# Side-chain substitutions in a minibinder for a Campylobacter immunity protein

A stretch of beta strands and the loops around them make up the surface covered by this 74-residue minibinder. It belongs to an Immunity protein 40 domain-containing protein from Campylobacter, and it mixes hydrophobic side chains with serines, tyrosines and acidic groups.

Target sequence: MIIDLDFINILPQSLLSTGIFLREKIGVYEIGWKFDDVIKVLDIIKEKEMMVLGGDVYELNGGEIIITYDSWSFSGSNFIKSFEKASEYINNYYKNNGDNFIYTLIVSNATK

Starting binder: SEAEKIMREVLEELSKYYGLRLSFEPDKEGEKEVPGFVVVVIENEENRMPAYINMQGKTKEDLKELVEKQIENF

Modelled complex:
């Protein structure tokens, strides 16, 4: 299974611009999106038939990015189910915790 | 690598504490290096779950907490 760090290249600029780059704040080479935006990113990943292997949750607090240690992972080979797992996790997280969080995604291009 | 050595320590400690088999492998050989990402496999006699962990920018205590949270999901 190959993690695709360049999956952001399939995203429209409008979604890329809403991404929060973690590199400058906490030294992590990932991009996170708030709830409303990450749902749109997930839709595009599903449309491109790519796998969502998992993701991490970070808290936004007064301009700081704080690790929550909360995450999910997907086991299996069905990209539709990987989307469903990610969507369910993120929706529940938002419902239970509110809108002060961002979500990173770990994506695989199953056709490679 | 230093991060991989630290993670091996973490997994060994947590395996003993929780009575689980915890192992990891670096990202499989492919065309692109994915620095810092590993797959931790959490298993007992009946079940097996992969957990994808980004080790970048993480202390030993961070890695321990990340793995423990994944164990809670097992």

All structures and binding effects described here are computed predictions, not laboratory measurements. Each round makes one substitution in the template, meaning the best design so far, and compares the two.

## Round 1: A51V

Ala51, on the binder's third strand, only grazes the target's Ser73. What does valine do here? The modelled interaction gets stronger, and A51V enters the template. Val51 packs against Ser73, probably filling space that a lone methyl group leaves open, although the salt bridge from binder Lys32 to target Asp6 disappears.

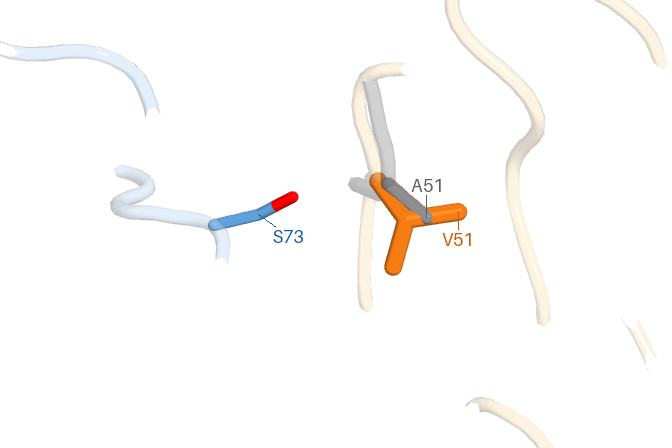
A51V beside target Ser73, with the old side chain in gray, the new one in orange and the target in blue. Here and below, any dashes link polar atoms that lie close in one sampled model; the description keeps to bonds found in a majority of the models.

## Round 2: Y52D

Next door, binder Tyr52 rests on target Met1 and Leu53 and makes a backbone hydrogen bond to Ser73. Can aspartate take its place? The modelled interaction becomes far weaker, so tyrosine stays. The variant has no reliable predicted placement, plausibly because a short, charged group suits this hydrophobic patch poorly.

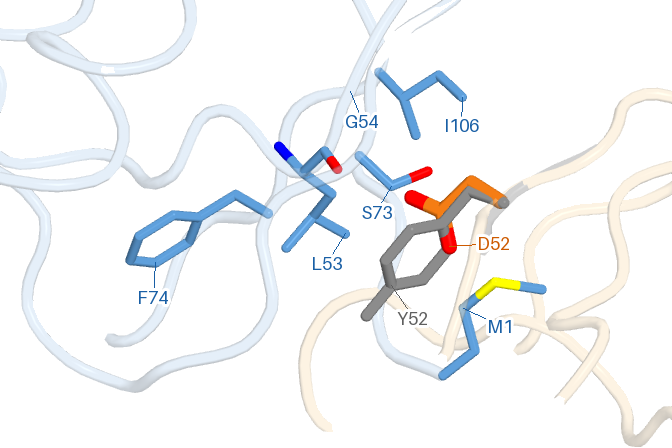
Y52D laid onto the earlier design's pose, near target Met1, Leu53 and Ser73.

## Round 3: P50F

What if phenylalanine replaces Pro50, a third-strand residue lying against the target's Ser75? The result is a much weaker modelled interaction, and proline is kept. Phe50 merely brushes Ser73 and Ser75, while binder Val51 and Glu31 lose contact with target Ser73 and Met1, respectively. The ring may be too bulky to let the strand sit close.

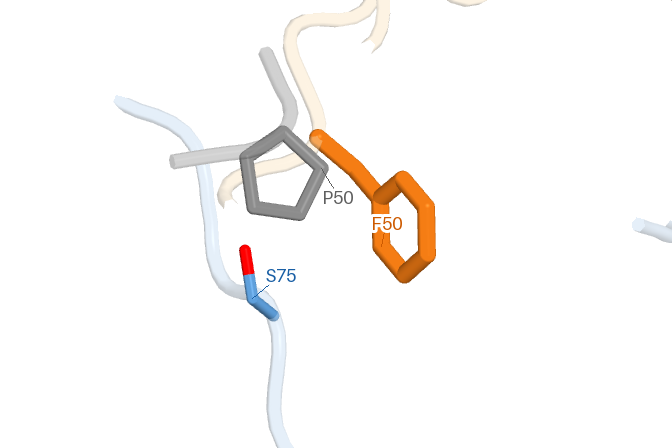
P50F next to target Ser75.

## Round 4: D62E

Asp62, in the binder's second helix, packs against target Tyr69 and hydrogen-bonds to it. Does lengthening it to glutamate matter? The modelled interaction weakens sharply, and Asp62 remains. No dependable binding arrangement emerges. Since the charge is unchanged, the likely issue is reach: an extra methylene could misplace the carboxylate.

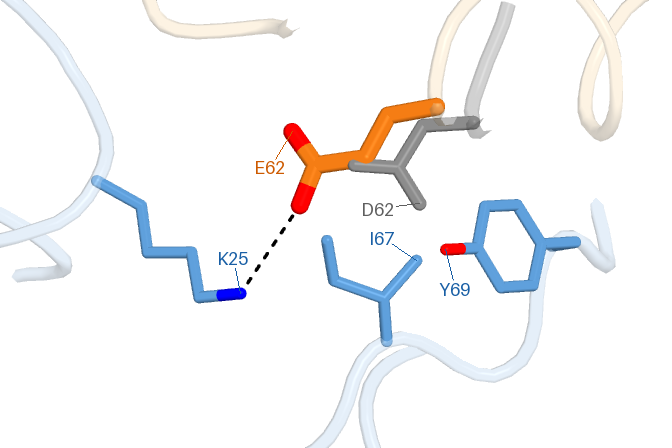
D62E with target Lys25, Ile67 and Tyr69.

## Round 5: Q56D

The binder's loop residue Gln56 touches target Tyr29 and hydrogen-bonds to its backbone. How does aspartate compare? It gives a far weaker modelled interaction and is dropped. Asp56 still bonds to that backbone and now meets target Ile2, but binder Glu31 lets go of Met1 and Ile2. Negative charge near the target's Glu30 may also be costly.

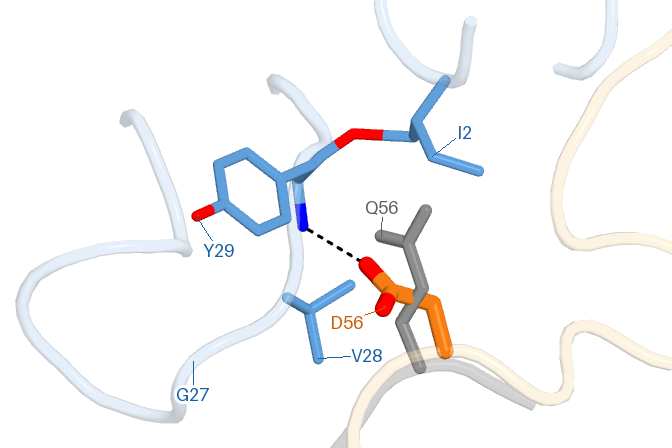
Q56D among target Ile2, Gly27, Val28 and Tyr29.

## Round 6: Q70L

From the second helix, binder Gln70 hydrogen-bonds to the side chain and backbone of target Ser71. What happens with leucine? The modelled interaction gets much weaker, leaving the template as it is. The binder's placement becomes uncertain, presumably because a hydrocarbon side chain cannot supply those bonds.

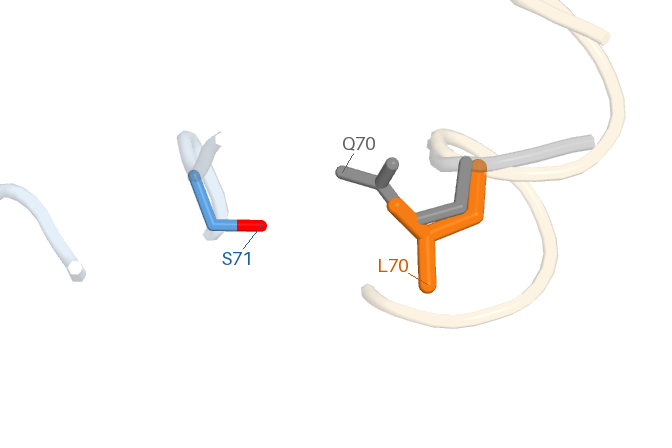
Q70L laid onto the earlier design's pose, beside target Ser71.

## Round 7: E65K

Binder Glu65, on the same helix, leans on target Tyr69. What comes of reversing its charge with lysine? The modelled interaction strengthens, and E65K is carried forward. Lys65 leans on the same ring, and binder Lys69 loses a hydrogen bond to the target's Thr68 backbone, so contacts do not explain the gain. Positive charge may simply suit a target loop that includes Asp70.

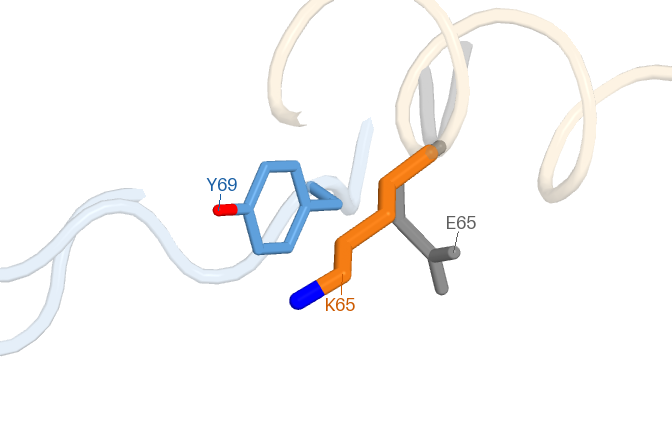
E65K alongside target Tyr69.

## Round 8: Y52I

In this template, Tyr52 contacts target Leu53 and keeps its backbone bond to Ser73. How does isoleucine fare? The modelled interaction is about as strong as before, and the template retains tyrosine. Ile52 preserves the backbone bond and packs against target Met1, Leu53 and Ile106. Taken with Y52D, this suggests that hydrophobic bulk matters more here than an aromatic ring.

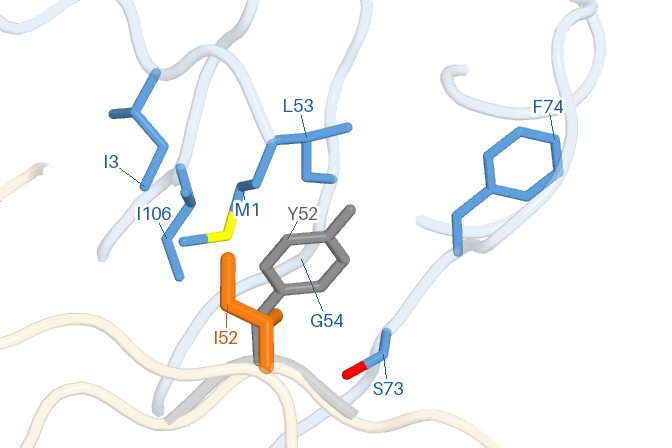
Y52I with target residues including Met1, Leu53, Ser73 and Ile106.

## Round 9: N54D

Asn54, on the binder's third strand, hydrogen-bonds to target Glu30. Is the similarly shaped aspartate interchangeable with it? The modelled interaction is far weaker, so asparagine stays. The prediction cannot place this variant with confidence. A likely cause is that a hydrogen-bond donor has become a negative charge facing another.

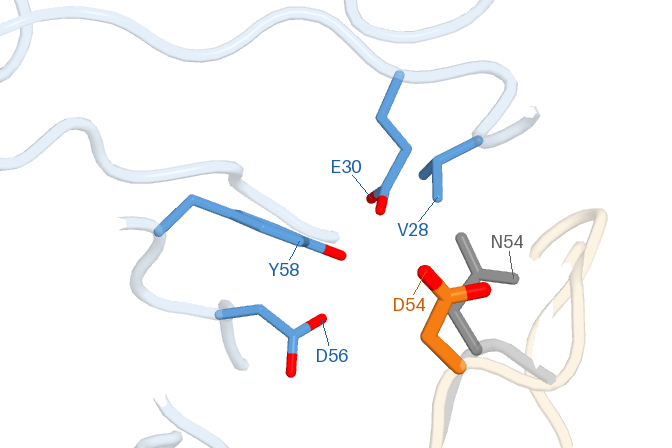
N54D laid onto the earlier design's pose, near target Glu30, Asp56 and Tyr58.

## Round 10: F37L

On the binder's second strand, Phe37 nestles against target Ile3, Leu5, Glu30 and Ile106. What does a switch to leucine bring? It weakens the modelled interaction and is not kept. Leu37 reaches only Ile106, and binder Glu31 loses its hold on target Met1 and Ile2. The smaller side chain seems unable to span the patch.

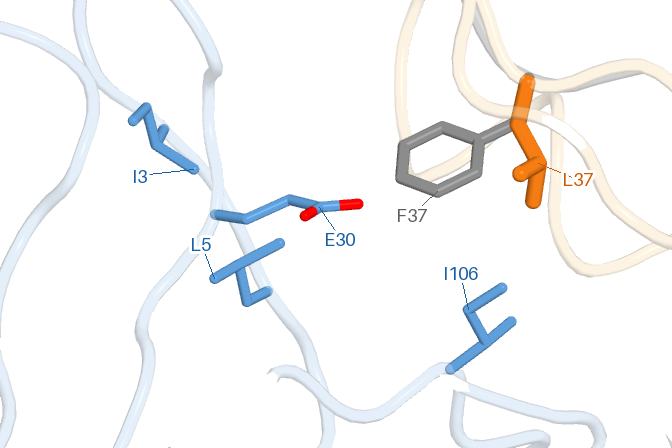
F37L facing target Ile3, Leu5, Glu30 and Ile106.

## Round 11: K69M

Binder Lys69, in the second helix, lies along target Tyr69 and forms a salt bridge with Asp70. Can uncharged methionine serve instead? The modelled interaction weakens greatly, and lysine remains. Met69 still packs against the tyrosine, which points to the missing salt bridge as the cause.

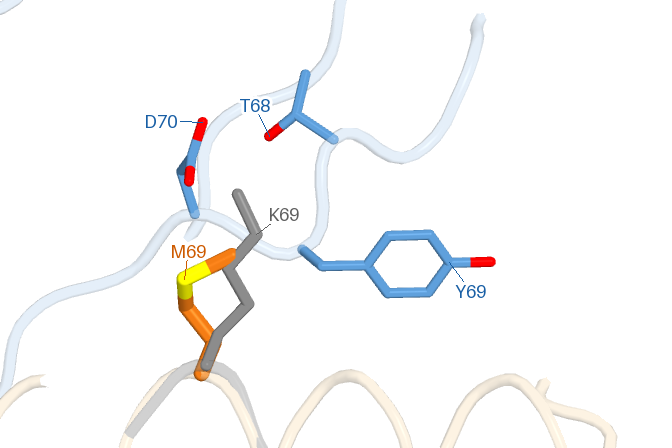
K69M beside target Thr68, Tyr69 and Asp70.

## Round 12: V51H

What if binder Val51, packed against target Ser73, becomes histidine? The modelled interaction gets weaker, so valine holds its place. His51 hydrogen-bonds to target Ser71 and Ser73 and touches both, along with Trp72. However, binder Gln70 loses its bond to the Ser71 backbone, so the new contacts may come at the expense of a more useful one.

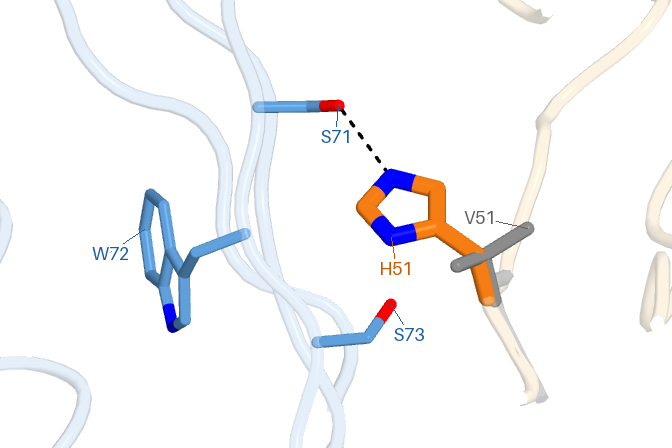
V51H against target Ser71, Trp72 and Ser73.

## Round 13: G57Y

Gly57 sits in a binder loop, just skimming target Ile26 and Gly27. What effect does tyrosine have? A weaker modelled interaction follows, and glycine is retained. Tyr57 settles on Gly27, but neighboring binder Gln56 stops packing against target Tyr29. The loop may depend on glycine's small size or backbone freedom.

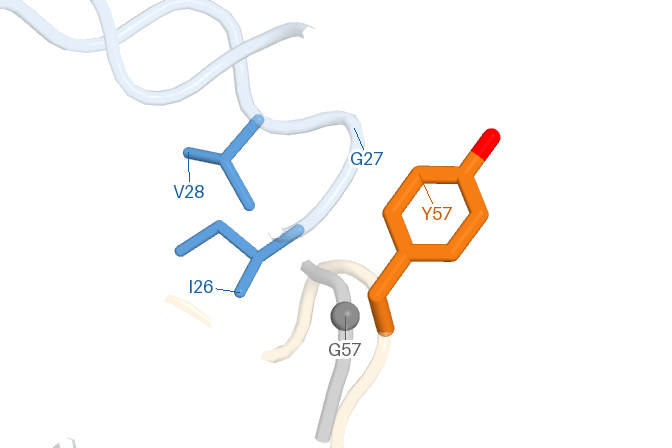
G57Y near target Ile26, Gly27 and Val28.

## Round 14: E31D

In another binder loop, Glu31 contacts target Met1 and Ile2 and hydrogen-bonds to the Met1 backbone. Does shortening it to aspartate change anything? The modelled interaction weakens, and the template keeps glutamate. Asp31 makes no lasting contact, apparently falling short of the target's N-terminus.

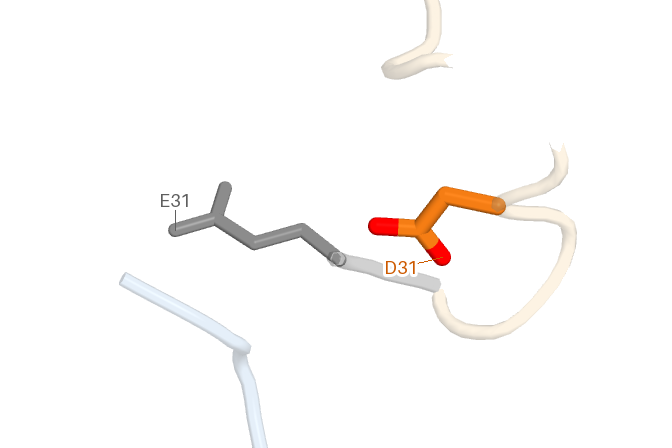
E31D with the old binder laid onto the new pose and no target residue close enough to draw.

## Round 15: F37Y

Binder Phe37 still sits against target Ile3, Leu5, Glu30 and Ile106. What happens when it gains a hydroxyl to become tyrosine? The modelled interaction grows stronger, and F37Y joins the template.

Tyr37 hydrogen-bonds to target Glu30 and Asp56 while packing against Glu30 and Ile106. Binder Val34 and Tyr52 also meet Ile106, although Glu31 releases the target's N-terminus. Unlike leucine, tyrosine keeps the ring's reach, and its polar tip probably helps by partnering the acidic groups.

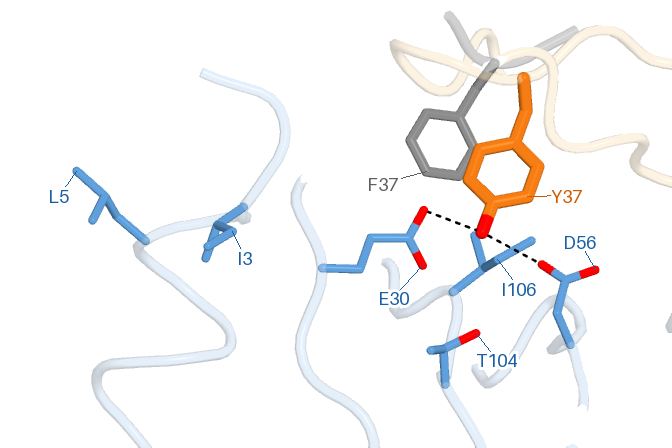
F37Y with target residues including Glu30, Asp56 and Ile106.

## Round 16: N73K

Asn73, near the end of the binder's second helix, has no consistent target contact. Does lysine make a difference? The modelled interaction is essentially unchanged, and the substitution is not adopted. Lys73 bonds to the backbone of target Ser71 while binder Gln70 loses its own bond there, which looks like an even trade.

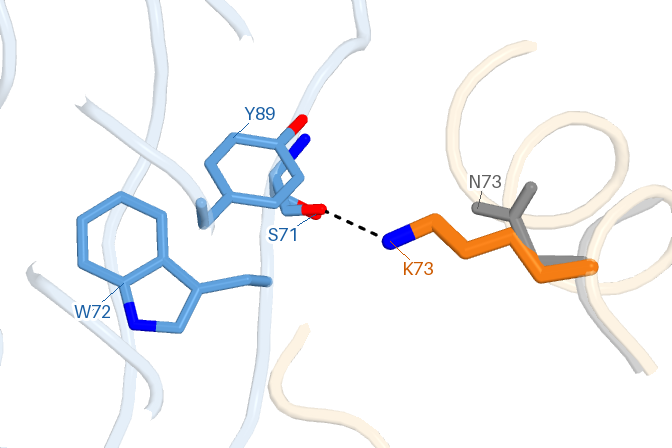
N73K near target Ser71, Trp72 and Tyr89.

## Round 17: E29I

The binder's loop residue Glu29 also lacks a steady partner on the target. How does isoleucine do? The modelled interaction turns much weaker, so Glu29 stays. Ile29 packs against target Leu53 and Ile106, but binder Val34 leaves Ile106 and Tyr37 loses its bond to target Asp56. The new side chain may be competing for an occupied patch.

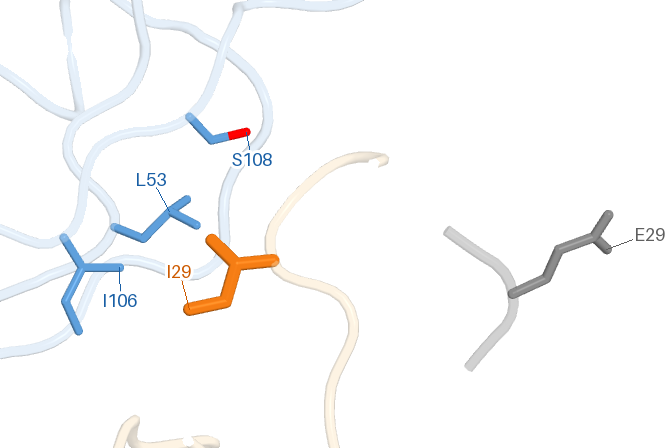
E29I with the old binder laid onto the new pose, near target Leu53, Ile106 and Ser108.

## Round 18: V51A

Binder Val51 continues to rest on target Ser73. What does returning to alanine do in the current template? It makes the modelled interaction far weaker, and valine is kept. Ala51 hardly reaches Ser73, and binder Gln70 loses its bond to the target's Ser71 backbone. With histidine also faring worse, a medium-sized nonpolar group appears to fit best.

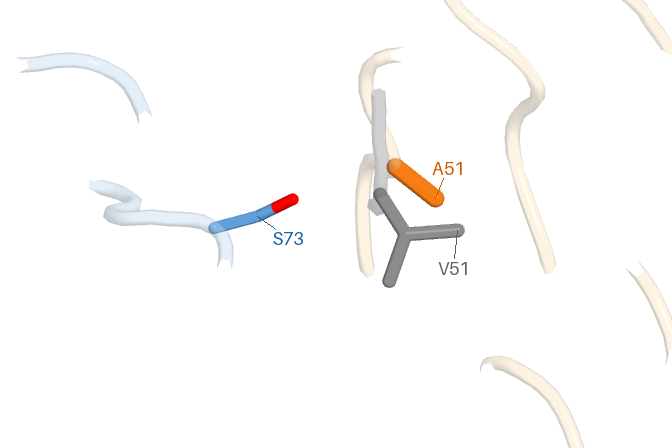
V51A beside target Ser73.

## Round 19: D27L

What if leucine replaces Asp27, a binder loop residue with no persistent target contact? The modelled interaction is much weaker, and the template stands. Leu27 only grazes target Ile3, Leu53 and Ile106, and the binder shifts. Its Val34, Tyr37 and Val51 lose contacts with target Ile106, Asp56 and Ser73, respectively. Aspartate may help keep the loop in a shape that suits the interface.

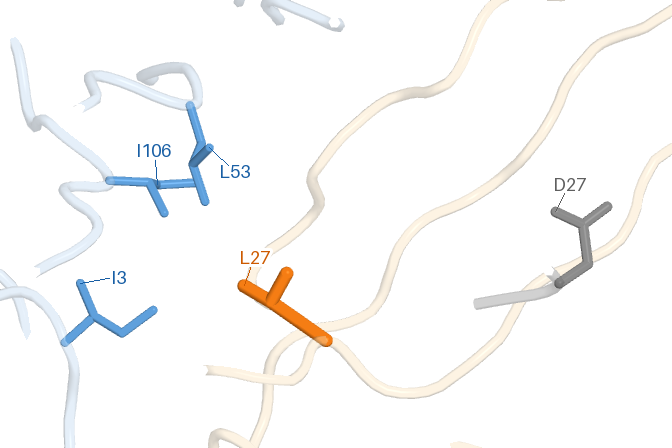
D27L with the old binder laid onto the new pose, near target Ile3, Leu53 and Ile106.

## A51V, E65K and F37Y together

The best design of the series is the template from round 15. It carries these three substitutions, and its modelled interaction is far stronger than that of the starting binder, with a confidently predicted interface.

Final binder: SEAEKIMREVLEELSKYYGLRLSFEPDKEGEKEVPGYVVVVIENEENRMPVYINMQGKTKEDLKKLVEKQIENF

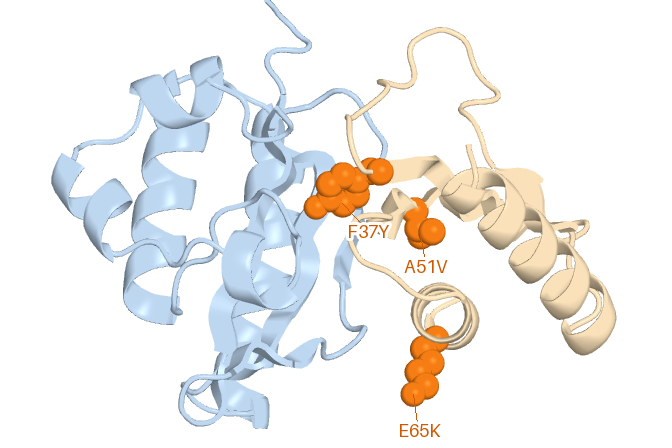
The whole final complex, with the target in pale blue, the binder in pale orange and the side chains changed by A51V, E65K and F37Y as orange spheres.

## What this target wants from a binder

Along the binder's third strand, the predictions favor close nonpolar packing: compact Pro50, valine at 51 against target Ser73, and tyrosine or isoleucine at 52 over target Leu53 and Ile106. Around the target's acidic Glu30 and Asp56, they favor neutral hydrogen-bond donors, supplied by binder Tyr37, Asn54 and Gln56.

On the binder's second helix, the preferred residues are a short aspartate at 62 and lysine at 65 against target Tyr69, lysine at 69 to pair with target Asp70, and glutamine at 70 to bond with target Ser71.

The predictions disfavor aspartate at binder positions 52, 54 and 56, bulky rings at 50, 51 and 57, smaller side chains at 31, 37 and 51, and hydrophobic replacements at 27, 29, 69 and 70. Several variants add contacts yet have a weaker modelled interaction, so any new contact is best judged alongside what it displaces.